Researcher: The target is a protein annotated as dinitrogenase iron-molybdenum cofactor, from Actinomycetaceae: MKLAIPVTPDGAVDHRWGRAHNVAVVDIADDDTVSSWDVHEVSWDELHDSGTHGAHHARIVRWLRENAVEAVIVNHCGQGMVNTMQKMGLLIVWDADGDAAVCVDAAVPRIREALQGDVAAG

The starting design is an antibody Fv: VH: EVQLVESGGGVVQPGGSLRLSCVASGFTFSDYDMNWVRQAPGKGLEWVAFVSYNGNHKYYAESVRGRFTISRDDSKNTVFLQMDSLRPEDTAIYYCAKLLFSYEDGTLINYFDHWGQGTLVTVSS VL: QSALTQPASVSGSPGQSITISCTGTTSGILRKVPRSWYQQHPGKAPKAIIFDDSKRPSGISNRFSGSKFGNTASLTISGLQAEDEADYYCAATYRKGRHLFGGGTKVTVL

Numbering is sequential along each chain. Binder residues carry VH or VL; the rest are the target's. How does the design sit?

Modeller: All structures and effects here are computed predictions, and real binding may differ. CDR-H3 lies across target helices, with VH F101 on V61, R65 and M88, and VH L108 on K87 and M88. VH Y103 hydrogen-bonds to target H57 and covers A58, V61 and T84. Salt bridges join VH D33 to R65 and VL D52 to K87, while CDR-L1 meets L91 and D118, and CDR-L3 meets E70 and L115.

Researcher: Does the mutant combining VH H57N/F101G with VL I29A/R98K outperform this baseline?

Modeller: No, it is predicted to underperform badly. The pose shifts, and VH G101 keeps only a backbone hydrogen bond to R65 in place of the ring's packing. VH N57 trades A68 for a bond to the E66 backbone, VL A29 leaves L91 for G89 and D118, and VL 98 stays unengaged. Losing the ring plausibly hurts, but no replacement is isolated.

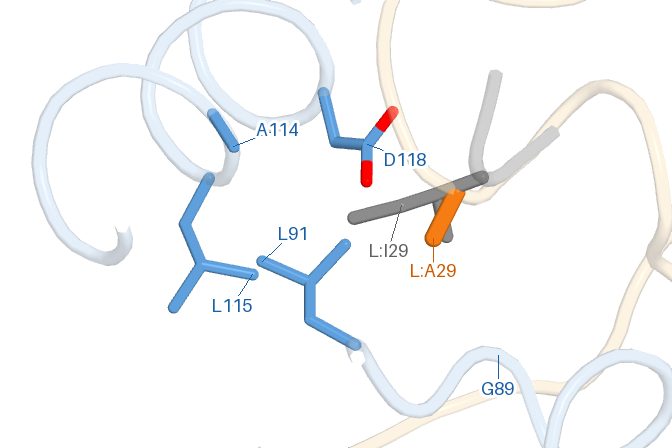
VL I29A, old side chain gray and new orange, with target G89, L91 and D118 in blue. These views use one predicted model apiece and draw its polar contacts as dashes; the text follows the consensus of the predictions, so the two can differ.

Researcher: Does VL L30Y do anything to binding?

Modeller: Yes, it greatly weakens predicted binding. This CDR-L1 leucine rests on D118. Tyrosine also reaches E70, L90, L91 and L115 and hydrogen-bonds to the E70 backbone, so the contacts alone don't explain the loss.

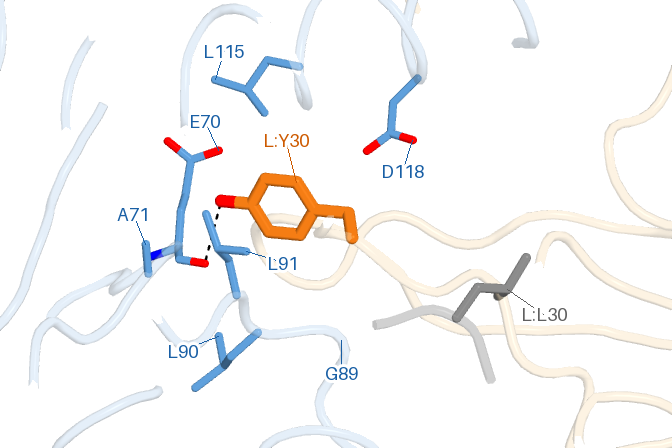
VL L30Y near target E70, L91 and D118, with the old binder laid onto the new pose.

Researcher: Is VH Y103K deleterious?

Modeller: Yes, it is modelled as deleterious. Lysine still lies along A58, V61 and T84, but loses the packing and hydrogen bond with target H57, while VL L30 gains L91. A ring probably suits this largely nonpolar patch better than a flexible, charged chain.

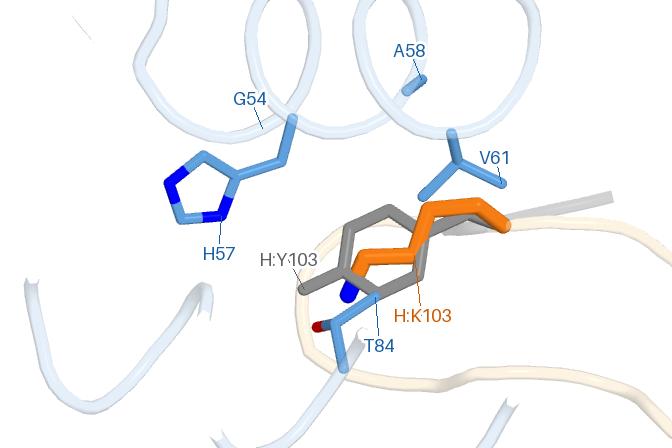
VH Y103K with target H57, A58, V61 and T84.

Researcher: Does VL L30F reduce the hold on the target?

Modeller: Yes, the expected hold is much reduced. Phenylalanine leaves D118 for L91 and L115, and VL K96 picks up R65. Both aromatics fare badly here, which suggests the trouble is ring bulk or shape rather than tyrosine's hydroxyl.

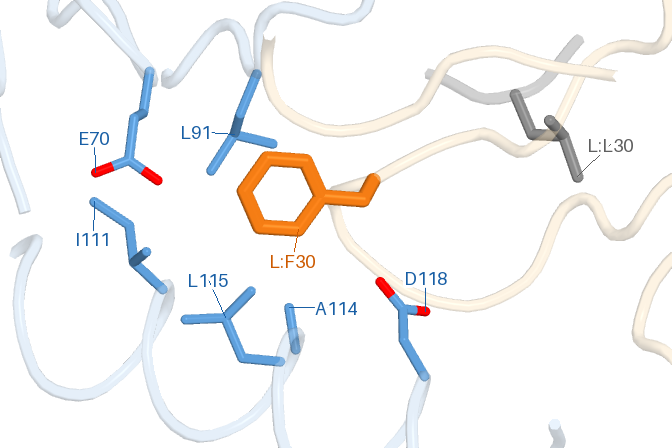
VL L30F near target L91, L115 and D118, with the old binder overlaid on the new pose.

Researcher: Would you keep VL K96L or drop it?

Modeller: Keep it; predicted binding improves, making this the baseline. The CDR-L3 lysine lies against E70, whereas leucine settles on A68, probably a better match of nonpolar surfaces. Elsewhere, the VL I29 backbone gains a hydrogen bond to D118, and VH Y103 loses its bond to target H57.

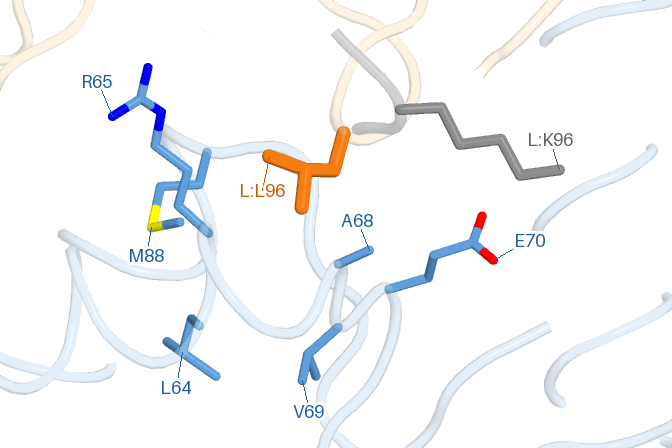
VL K96L with target A68, V69 and E70.

Researcher: Does VH Y59W make this a weaker binder?

Modeller: Not weaker, just about equivalent in the prediction, so the baseline stays. The CDR-H2 tyrosine grazes A68. Tryptophan leans on it more fully and VL L96 gains V69, with no evident benefit.

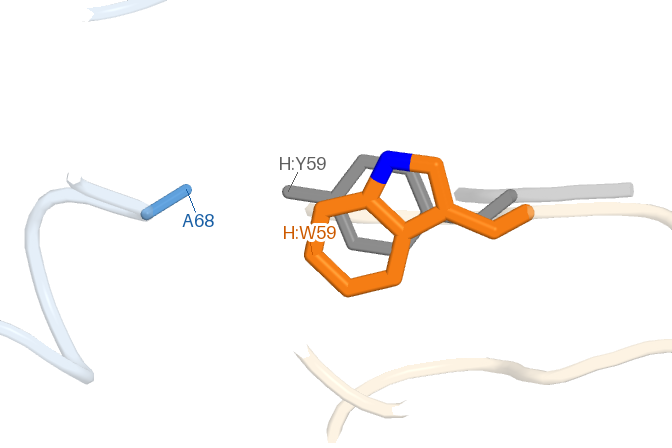
VH Y59W beside target A68.

Researcher: Is it correct to say VL I29V outperforms the baseline?

Modeller: No, computed performance is on par, and isoleucine stays. The smaller valine preserves the packing against G89 and L91 and the backbone bond to D118, which may explain the tolerance, although VH Y103 loses a hydrogen bond to T84.

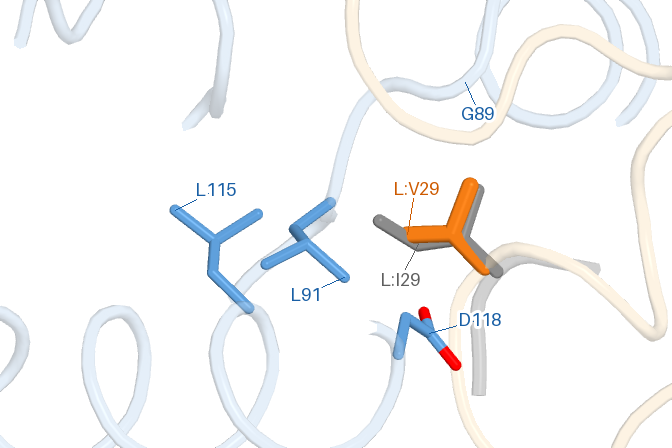
VL I29V with target G89, L91 and D118.

Researcher: Does VH D33Y affect binding at all?

Modeller: Yes, it is expected to weaken it. The CDR-H1 aspartate forms a salt bridge with R65, while tyrosine merely rests against that arginine. Packing apparently cannot replace the paired charges.

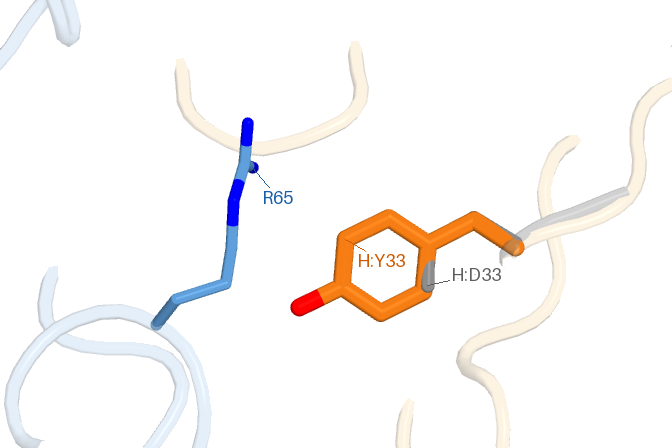
VH D33Y beside target R65.

Researcher: Is VL G28D deleterious to binding?

Modeller: No, it is predicted to be advantageous and joins the baseline. Glycine skims D118 and aspartate only brushes I92, so direct contacts explain little. The pose shifts: VL I29 gains R110 and A114 but loses its D118 bond, VH Y103 switches its hydrogen bond from T84 to target H57, and VL K32 leaves Q86. The benefit may come from that repositioning.

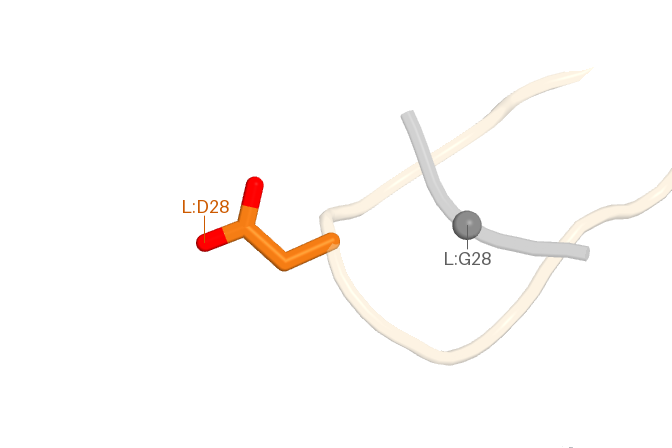
VL G28D, with the old binder laid onto the new pose and no target residue close enough to draw.

Researcher: Does VL Y94F/R95H/L96F/R98A loosen the hold?

Modeller: Yes, the modelled hold is far looser. Both arginines lose salt bridges to E70: VL H95 hydrogen-bonds there instead, and VL A98 has no stable contact. VL F94 remains peripheral, while VL F96 spreads from A68 onto neighbours including L64, M88 and L90, and VH F101 loses M88. The missing charge pairs may outweigh the added packing, though the replacements' effects cannot be separated.

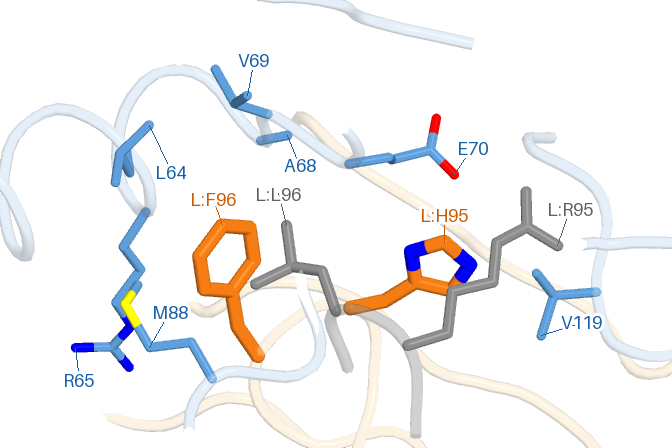
VL R95H/L96F with target L64, A68, E70 and M88.

Researcher: Would you keep or drop VH F101W/Y103K with VL L30F/R98G?

Modeller: Drop it; computed binding suffers severely. VH W101 loses M88, VH K103 retains only V61, VL F30 moves from D118 to L91 and A114, and VL G98 gives up the E70 salt bridge. New backbone bonds elsewhere evidently don't compensate. VH Y103K and VL L30F each hurt alone, so they probably contribute.

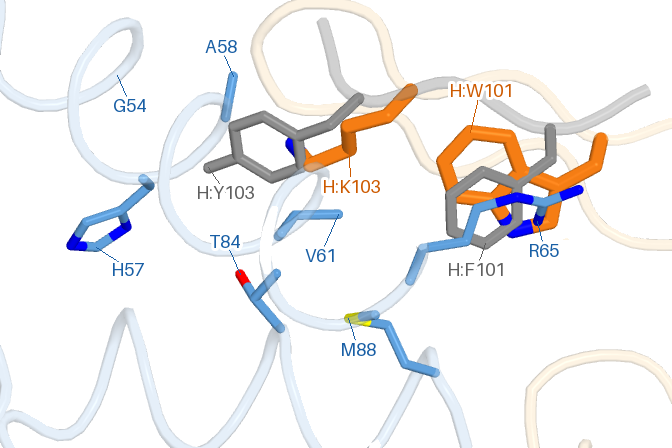
VH F101W/Y103K with target H57, V61, R65 and M88.

Researcher: Is the VH S102D mutant a weaker binder?

Modeller: No, it is predicted to be roughly equivalent, and serine stays. Neither side chain engages the target steadily from this CDR-H3 position, so the new charge appears to have no partner.

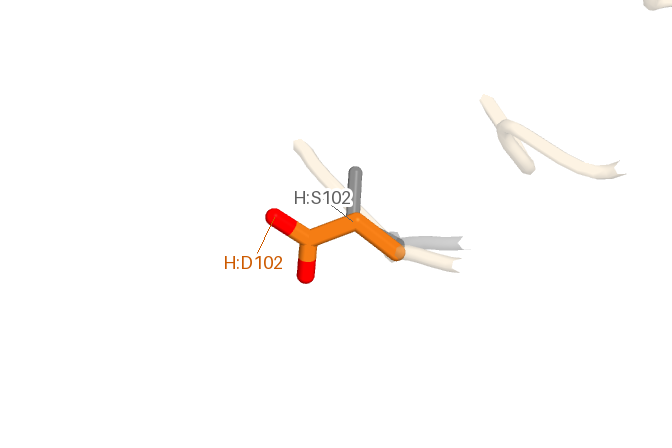
VH S102D, with no target residue near enough to draw.

Researcher: Does VH L99F/F112L with VL K32N/T93V outperform the baseline?

Modeller: Yes, it is predicted to, and all four carry forward. VL V93 packs against M88, which threonine only grazes, and VL N32 replaces the salt bridge to D118 with a hydrogen bond. Neither VH position holds a stable target contact. VL I29 gains backbone pairing with I92 and VH H57 bonds to the E66 backbone, while VH F101 and VH L108 release M88, and VH Y53 releases R65. Valine plausibly suits the nonpolar methionine, but credit belongs to the set.

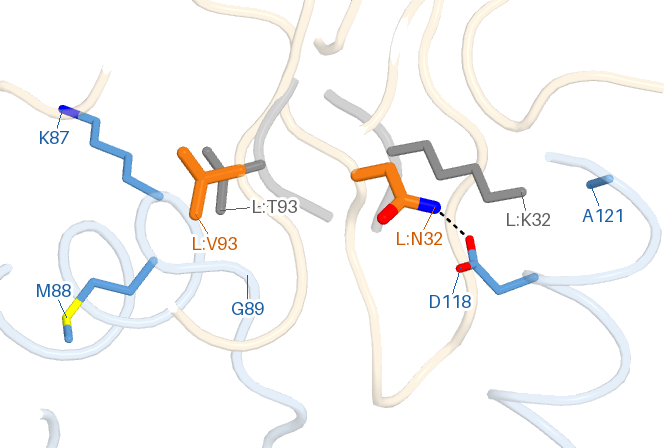
VL K32N/T93V with target K87, M88 and D118.

Researcher: Does VL R31S do anything to binding?

Modeller: Yes, it weakens modelled binding, so arginine stays. Its long side chain lies against Q86, which serine seems too short to reach, and neighbouring VL L30 also loses D118.

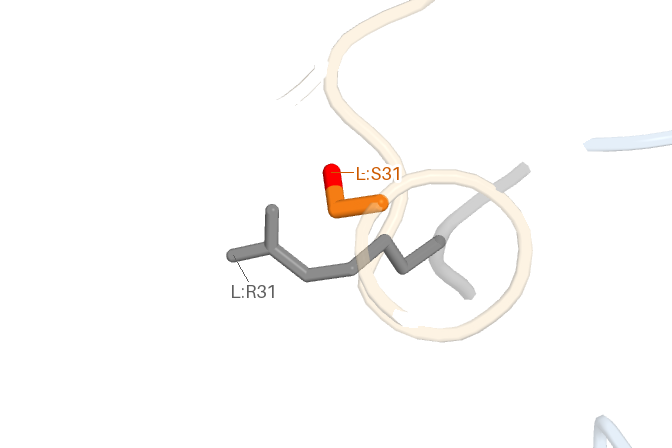
VL R31S, with the old binder overlaid on the new pose and no target residue close enough to draw.

Researcher: Which design is best overall?

Modeller: The one carrying VH L99F/F112L and VL G28D/K32N/T93V/K96L, predicted to bind far better than the start, with a confidently modelled interface: VH: EVQLVESGGGVVQPGGSLRLSCVASGFTFSDYDMNWVRQAPGKGLEWVAFVSYNGNHKYYAESVRGRFTISRDDSKNTVFLQMDSLRPEDTAIYYCAKFLFSYEDGTLINYLDHWGQGTLVTVSS VL: QSALTQPASVSGSPGQSITISCTGTTSDILRNVPRSWYQQHPGKAPKAIIFDDSKRPSGISNRFSGSKFGNTASLTISGLQAEDEADYYCAAVYRLGRHLFGGGTKVTVL

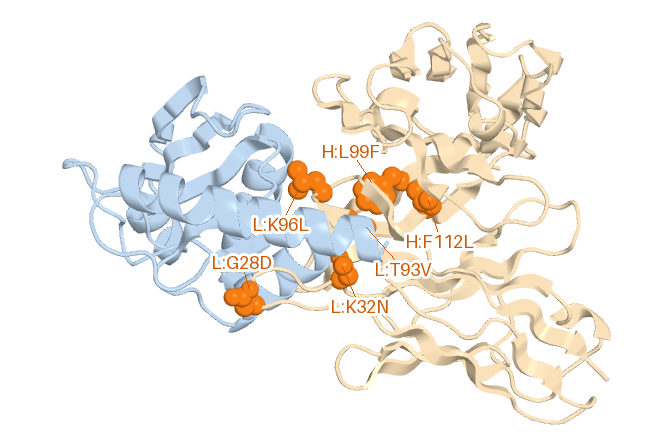
The final complex, target pale blue and binder pale orange, with side chains that differ from the start as orange spheres.

Researcher: What does this target want from a binder?

Modeller: The predictions favor nonpolar packing supported by paired charges. In the best design, aromatic VH F101 and VH Y103 cover the helix around V61. Aliphatic VL I29 lies along the strand at L91 and I92, VL V93 on M88, and VL L96 on A68, V69 and L90. Acidic VH D33 and VL D28 pair with target R65 and R110 respectively, basic VL R95 and VL R98 pair with E70, and long VL R31 reaches Q86.

They disfavor aromatics at VL 30, lysine at VH 103, tyrosine at VH 33 and serine at VL 31. Combined mutants also caution, less directly, against removing the VH 101 ring or the arginines facing E70. Extra contacts from a larger side chain are no assurance of better predicted binding.